A tryptophan, flanked by a tyrosine and an isoleucine, marked the strand at the center of the site studied here on coenzyme PQQ synthesis protein D (PqqD) from Actinomycetes. The binder, a 94-residue miniprotein, met this site with a long loop and several helices. All structures were computed, and the effect of each change was inferred from the predicted interface rather than measured.

Target sequence: MVTFAARVILTETEHGTVLLDERTGRYWITNDTATTVLRSFAEGGTVLDAASALCESNPGLDMNDAERDVTALLDQLRHGGLVLS

Starting binder sequence: LEEALESLFLANYEEGQAKNKFFDRMLTKKDMEKVGKKIFKRIKEAIKKDPSLRKELKEKRAEKLKELGYSPDITEALNKIDDEAFEEALKEAQ

Computed backbone of the complex, before any changes:
């Protein structure tokens, strides 16, 4: 289960999601594909749940590749301090 | 609101964001507007928990934003908004 830190403001936009750390003022700008993953996490989804959502949105995408992509995104969120492990 | 936040976003862009396929777009003014509205929604929720905060934000805005945990850059940007516009943004966040 992936949980965003309370100080992180997630704003879904027309073309993706903006993540703002209100304590530091740092921000991240993501695309629509990332929004699919971030939304799954916000709903209590696992890496596997998010990878499944990516495959559903991208019918040519292999599940193993999707898991790798989600894991890479999650690692970046962890490195930025945006999620509680 | 948008003008104040624009300086914040330009100054604080995270250069490493383009390292995977999820970080391939640029910030727009519509993005800034929506983020601003989200910030005001969170402030409004804080006011619901502590109604005295509304008055304190009129009298000691920067001090109270720092107590709420906002960064110096965000606090400065929000403090530049005149009182009339700040109140309007709070009303619109409902």
């Amino acid at each position: 289960m992936v949980t965003f830190a309370a100080r992180v403001i997630l704003t879904e936009t027309e073309h993706g999601t903006v993540l703002l750390d209100e304590r530091t003022g740092r921000y991240w700008i993501t695309n629509d594909t990332a929004t699919t993953v971030l939304r799954s996490f916000a709903e209590g989804g696992t890496v596997l749940d998010a990878a499944s959502a990516l495959c559903e949105s991208n019918p040519g995408l292999d599940m193993n590749d999707a898991e790798r992509d989600v894991t890479a995104l999650l690692d970046q969120l962890r490195h930025g301090g945006l999620v509680l492990s | 609101l948008e003008e104040a936040l624009e300086s914040l976003f330009l100054a604080n862009y995270e250069e490493g964001q383009a390292k995977n396929k999820f970080f391939d777009r640029m910030l727009t003014k519509k993005d800034m507007e929506k983020v601003g509205k989200k910030i005001f929604k969170r402030i409004k929720e804080a006011i619901k928990k502590d109604p005295s905060l509304r008055k304190e934000l009129k009298e000691k805005r920067a001090e109270k934003l720092k107590e709420l945990g906002y960064s110096p850059d965000i606090t400065e940007a929000l403090n530049k908004i005149d009182d009339e516009a700040f109140e309007e943004a709070l009303k619109e966040a409902q």

Each design was made by changing the parent sequence, meaning the best binder up to that point.

## Design 1: Positions 22, 23 and 24

Given Phe22→His/Phe23→Leu/Asp24→Ser, the variant was expected to bind far more weakly than the parent sequence. In the binder's loop, Phe22 had packed against target Thr33, Ala34, Asp69 and Leu73, and Phe23 against target Trp28, Thr30, Leu73 and Gln76. Asp24 had hydrogen-bonded to target Asn31. No reliable complex emerged, and the loss could not be assigned to any one change.

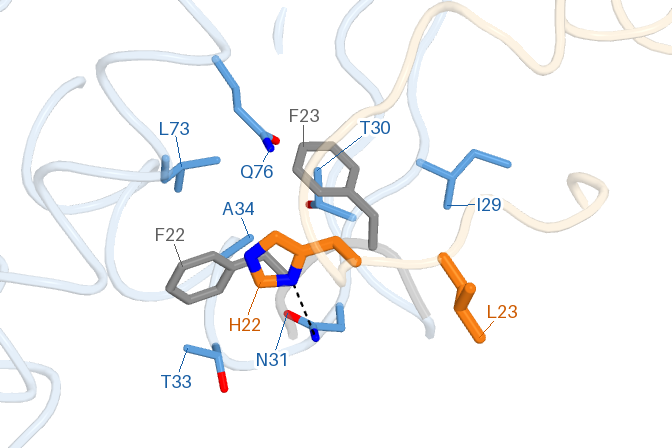
Phe22→His and Phe23→Leu near target Thr30, Asn31 and Leu73, with old side chains gray, new ones orange and target residues blue. Dashes in these pictures mark polar contacts in a single prediction; the discussion ignores those that don't recur across predictions.

## Design 2: Position 15

For Glu15→Asp, the prediction was much poorer binding. This loop residue had made no steady contact with the target, yet shortening it by one methylene left the binder without a dependable placement. The contacts offered no explanation.

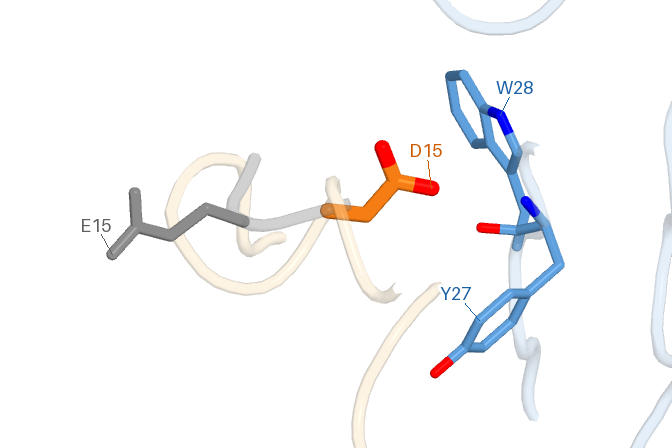
Glu15→Asp near target Tyr27 and Trp28.

## Design 3: Positions 22 and 23

Introduced into the parent sequence, Phe22→Pro/Phe23→Tyr produced a large loss in predicted binding, and the docking became uncertain. Phe22 had formed a backbone hydrogen bond with target Asn31. Proline lacks an amide hydrogen and restricts the backbone, while tyrosine would add a hydroxyl near target Leu73. Either might have disturbed the fit.

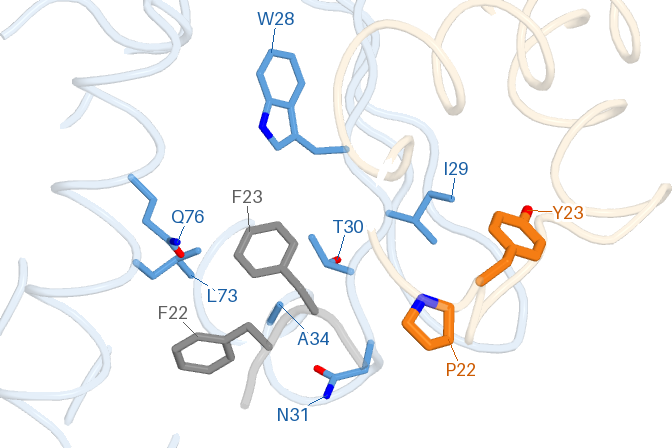
Phe22→Pro/Phe23→Tyr, laid onto the earlier design's pose, with target Trp28, Asn31 and Leu73.

## Design 4: Position 34

The Lys34→Ser variant was set against the parent sequence, and its computed binding was far inferior. Lys34, in the binder's second helix, had rested against target Thr13, and the serine variant found no convincing pose. Serine is short and less favorable in a helix, so lost packing or a weakened helix was a plausible cause.

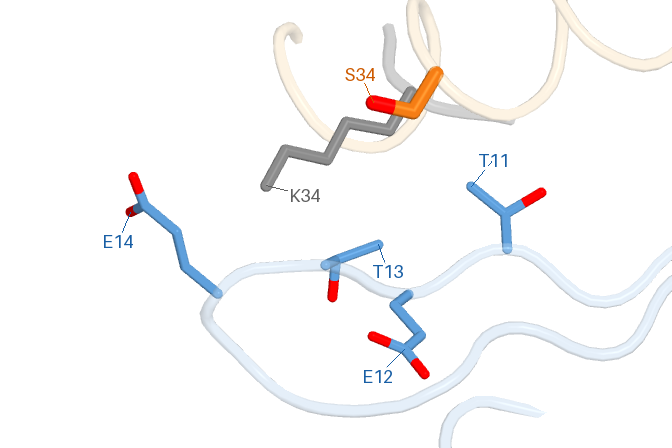
Lys34→Ser beside target Thr11, Glu12 and Thr13.

## Design 5: Position 58

With Lys58→Met, the variant was expected to surpass the parent sequence in binding. Neither residue, in the binder's third helix, touched the target consistently, so any benefit was presumably indirect. This design became the parent sequence.

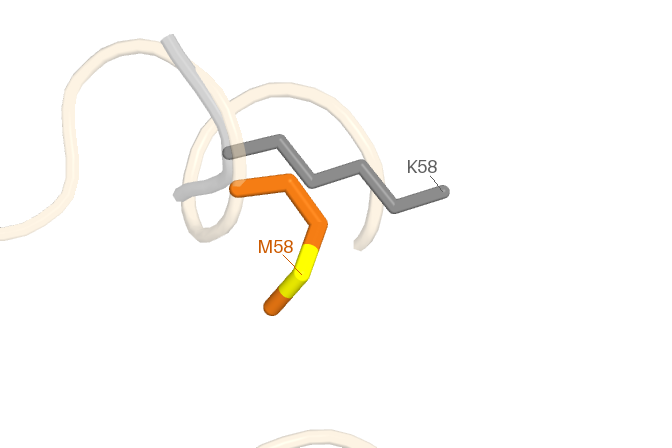
Lys58→Met, with no target residue close enough to be drawn.

## Design 6: Position 31

The Asp31→Glu variant was predicted to bind less well. From the second helix, Asp31 had hydrogen-bonded to target Thr13 and packed against it and Val18. Glutamate kept only the Thr13 packing, suggesting that the shorter acid had the better reach. Binder Asn20 and Lys21 also lost hydrogen bonds, although Asn12 and Phe22 gained contacts.

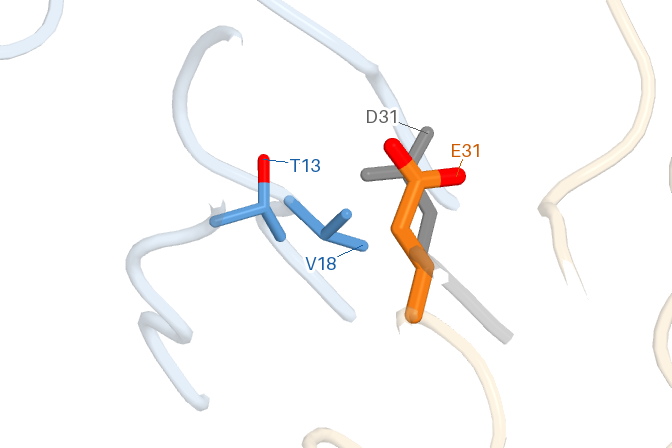
Asp31→Glu with target Thr13 and Val18.

## Design 7: Position 74

Ile74→Gln produced a loss in modelled binding. In the fifth helix, isoleucine had packed against target Leu20, Glu22 and Gly25. Glutamine left Leu20, hydrogen-bonded to the backbone of target Glu22 and lay along target residues 23 to 25, while binder Ser71 lost its own bond to that backbone. New backbone bonds to target Tyr27 apparently did not make up for the lost nonpolar contact.

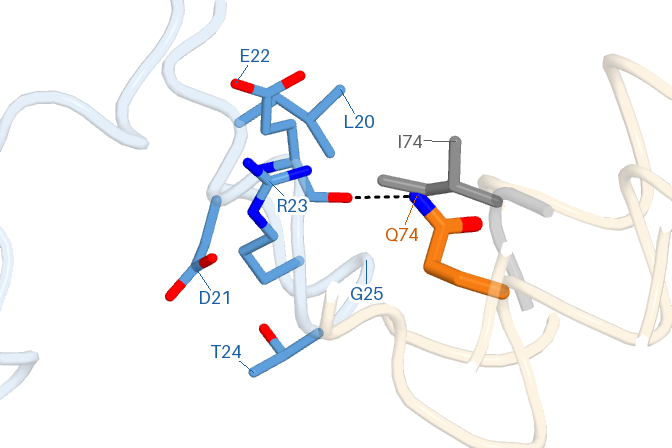
Ile74→Gln with target Leu20 through Gly25.

## Design 8: Position 38

Set against the parent sequence, Lys38→Gly proved inferior in predicted binding. The lysine, in the second helix, had lain against target Ile9 and hydrogen-bonded to the backbone of Leu10. Glycine merely grazed target Ile9 and Thr11. The long side chain probably mattered for both its carbon stem and its polar tip.

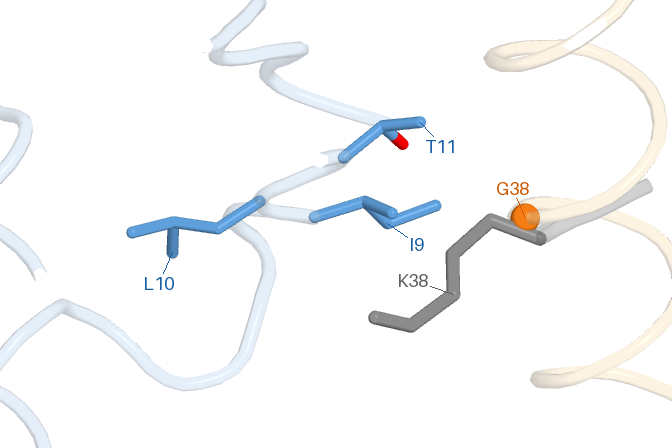
Lys38→Gly with target Ile9, Leu10 and Thr11.

## Design 9: Position 25

Given Arg25→Tyr, the variant was expected to fall far short of the parent sequence. This loop arginine had hydrogen-bonded to target Thr13 and the backbones of His15 and Thr30, and had packed against Ile29. Tyrosine retained only a faint contact with Ile29, and binder Asp31 lost its bond to Thr13. A single hydroxyl evidently could not replace the several donors of a guanidinium group.

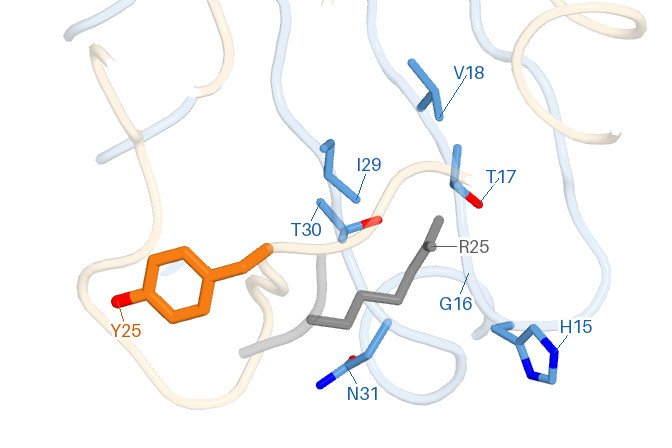
Arg25→Tyr with target His15, Ile29 and Thr30.

## Design 10: Positions 8, 9 and 70

For Leu8→Ser/Phe9→Leu/Tyr70→His, predicted binding was much worse, with no trustworthy arrangement of the two proteins. In the first helix, Leu8 had brushed target Gly25 and Tyr27, and Phe9 had packed against Tyr27. The loop residue Tyr70 had rested on target Glu22. All three side chains became smaller, but their separate effects were unknown.

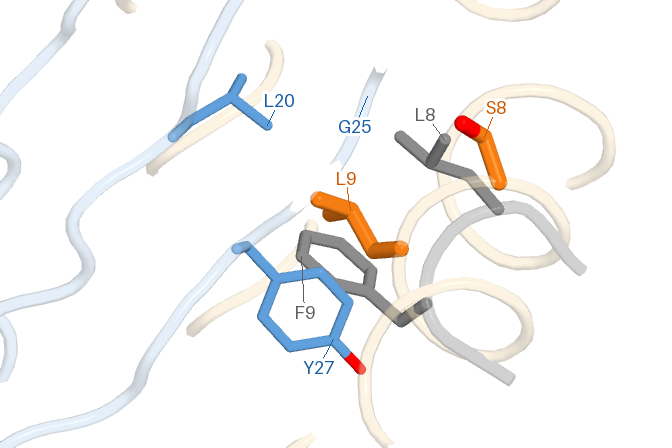
Phe9→Leu and Leu8→Ser with target Leu20, Gly25 and Tyr27.

## Design 11: Positions 22 and 42

Phe22→Leu/Arg42→Ala brought a steep fall in computed binding and left the pose unresolved. Arg42, in the second helix, had formed a salt bridge with target Glu22, bonded to the backbone of Ala6 and packed against Ile9. Alanine could supply neither side-chain bond, and leucine lacked the ring that had covered target Ala34 and Leu73. Either change could have been responsible.

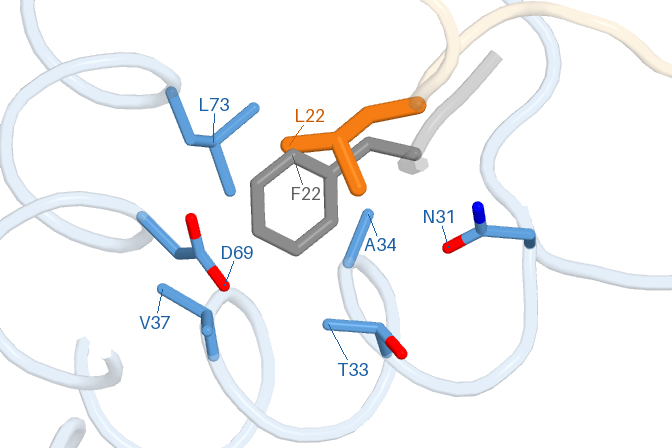
Phe22→Leu with target Thr33, Ala34 and Leu73.

## Design 12: Positions 9 and 17

The Phe9→Ile/Gln17→Tyr variant was judged inferior to the parent sequence in modelled binding. Ile9 kept the backbone hydrogen bond to target Tyr27 but lost the packing against it. In the loop, Tyr17 preserved the contact with target Trp28 and added packing and a hydrogen bond at Gln76. The missing ring at position 9 may have outweighed these additions, although neither change was tested alone.

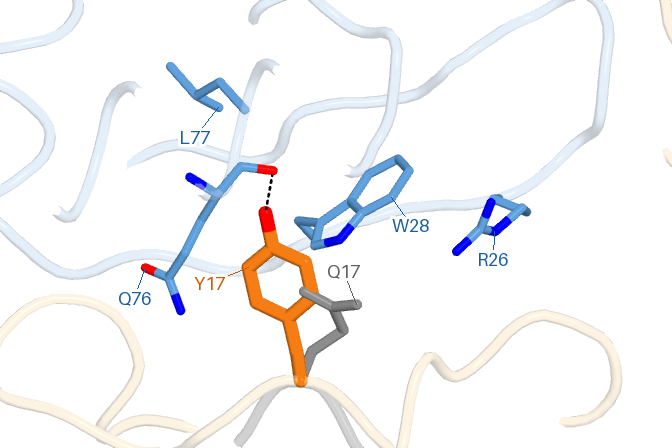
Gln17→Tyr with target Trp28 and Gln76.

## Design 13: Positions 8 and 23

With Leu8→Val/Phe23→His, the variant was expected to bind far less well than the parent sequence. Val8 made no lasting target contact, and the binder shifted. His23 lay against target Tyr27 and Ile29, away from the Trp28 and Leu73 site held by phenylalanine, and binder Asn20 and Lys21 lost their hydrogen bonds. The smaller, more polar ring may have suited that site poorly.

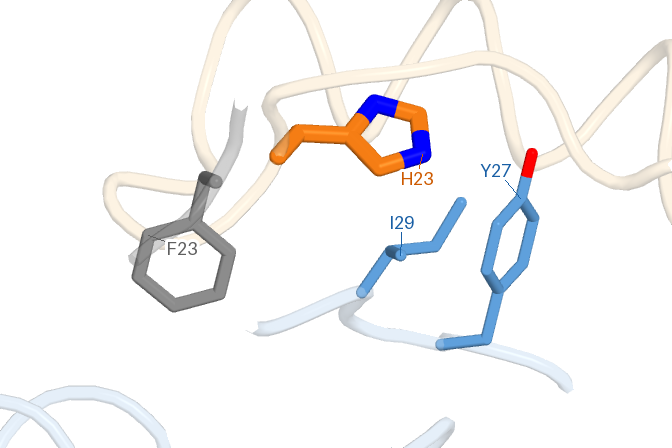
Phe23→His with target Tyr27 and Ile29, the old binder laid onto the new pose.

## Design 14: Positions 34 and 71

The prediction for Lys34→Pro/Ser71→Arg was much weaker binding, without a credible complex. Ser71, in a loop, had formed a backbone bond with target Glu22 and packed against Arg23 and Thr24. Arginine might have crowded this turn or been repelled by Arg23, while proline might have distorted the helix facing target Thr13.

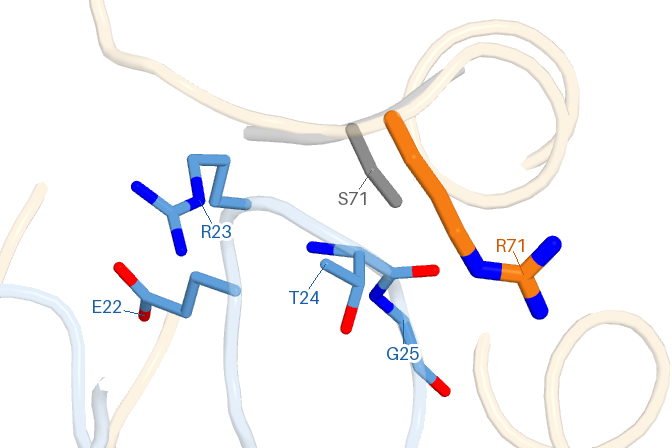
Ser71→Arg with target Glu22, Arg23 and Thr24.

## Design 15: Position 35

Introduced into the second helix, Val35→Ile lowered predicted binding. Both residues packed against target Thr11 and Val18, so the contacts did not explain the result. There may have been little room for an extra carbon.

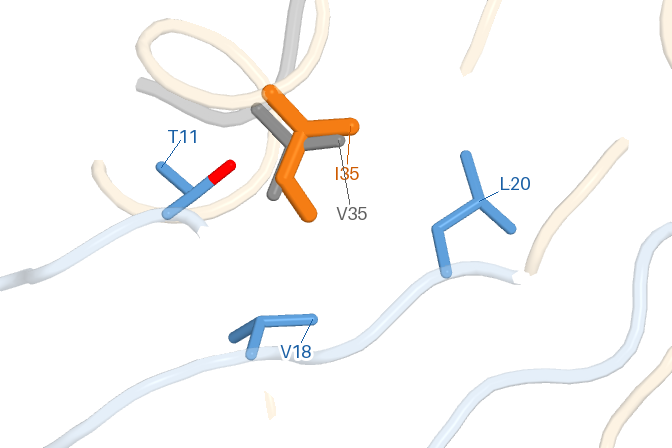
Val35→Ile with target Thr11, Val18 and Leu20.

## Design 16: Positions 14 and 34

The Glu14→Gly/Lys34→Met variant was compared with the parent sequence, and its computed binding was superior. Binder position 14 gave up a salt bridge with target Arg26, but both Gly14 and Asn12 formed backbone hydrogen bonds with target Tyr27. Glycine's flexibility may have helped the loop pair with this strand. Met34 kept the packing on target Thr13, consistent with a preference for a long, helix-compatible residue. The two changes were not separated, and both entered the parent sequence.

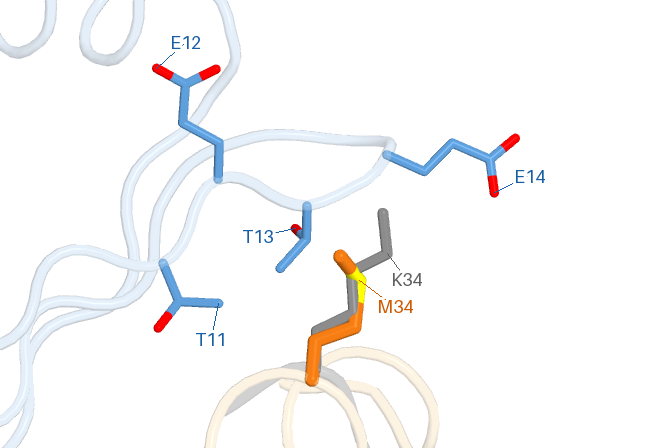
Lys34→Met beside target Thr11, Glu12 and Thr13.

## Design 17: Positions 8, 15 and 18

Given Leu8→Ile/Glu15→Asp/Ala18→Lys, the variant was expected to exceed the parent sequence in binding. Position 8 moved its packing from target Gly25 to Leu20, a more hydrophobic partner. In the loop, Lys18 lightly touched target Gln76, where alanine had made no steady contact. Binder Glu15 had by now taken over the salt bridge with target Arg26, and Asp15 preserved it. Since Glu15→Asp had fared badly in design 2, its effect seemed to depend on the surrounding sequence. All three changes were kept, with none individually credited.

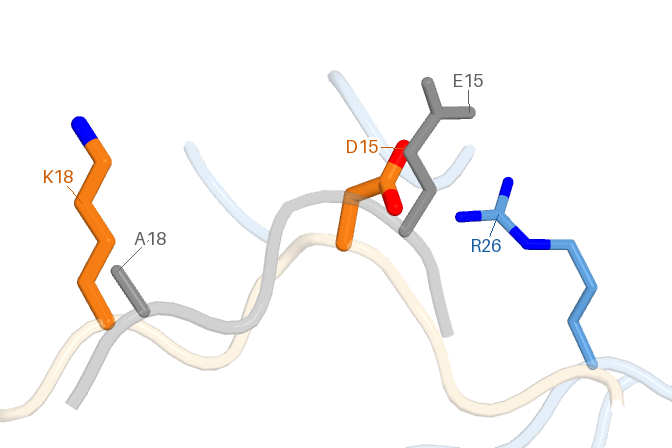
Glu15→Asp and Ala18→Lys with target Arg26.

## What the predictions favored

Design 17 was the best overall, carrying Leu8→Ile/Glu14→Gly/Glu15→Asp/Ala18→Lys/Lys34→Met/Lys58→Met. Its interface was confidently modelled, and its predicted binding was far better than that of the starting binder.

Final binder sequence: LEEALESIFLANYGDGQKKNKFFDRMLTKKDMEMVGKKIFKRIKEAIKKDPSLRKELMEKRAEKLKELGYSPDITEALNKIDDEAFEEALKEAQ

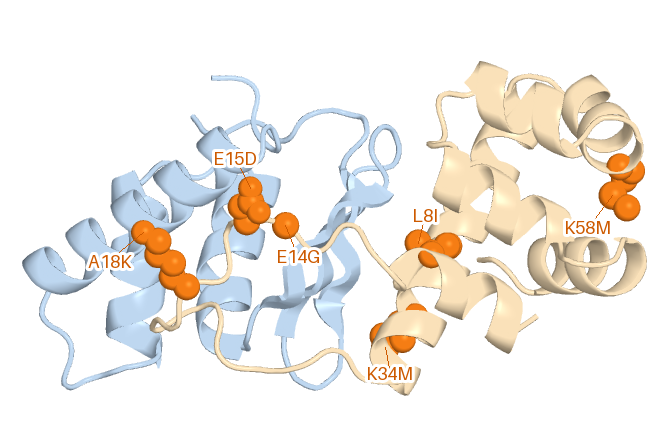
The final complex, with the target pale blue, the binder pale orange and side chains that differ from the start as orange spheres.

The predictions favored a binder loop that paired its backbone with target Tyr27 through positions 12 and 14 and offered an acid to target Arg26. Phenylalanine was favored at binder position 9 against Tyr27, and at 22 and 23 over the target patch of Trp28, Ala34 and Leu73, although these rings were only replaced alongside other changes.

Single changes gave clearer evidence. They favored Arg25 and Asp31 for hydrogen bonding around target Thr13, a compact Val35 against target Val18, Lys38 reaching the target Leu10 backbone, and nonpolar Ile74 against target Leu20. A long side chain was preferred at binder position 34, and the best design retained Arg42 opposite target Glu22.

The changes to avoid, on these predictions, were those that trimmed the long contacting residues of the second helix, enlarged its closely fitted ones, put polar groups on hydrophobic contacts or removed the hydrogen-bond donors of binder Arg25.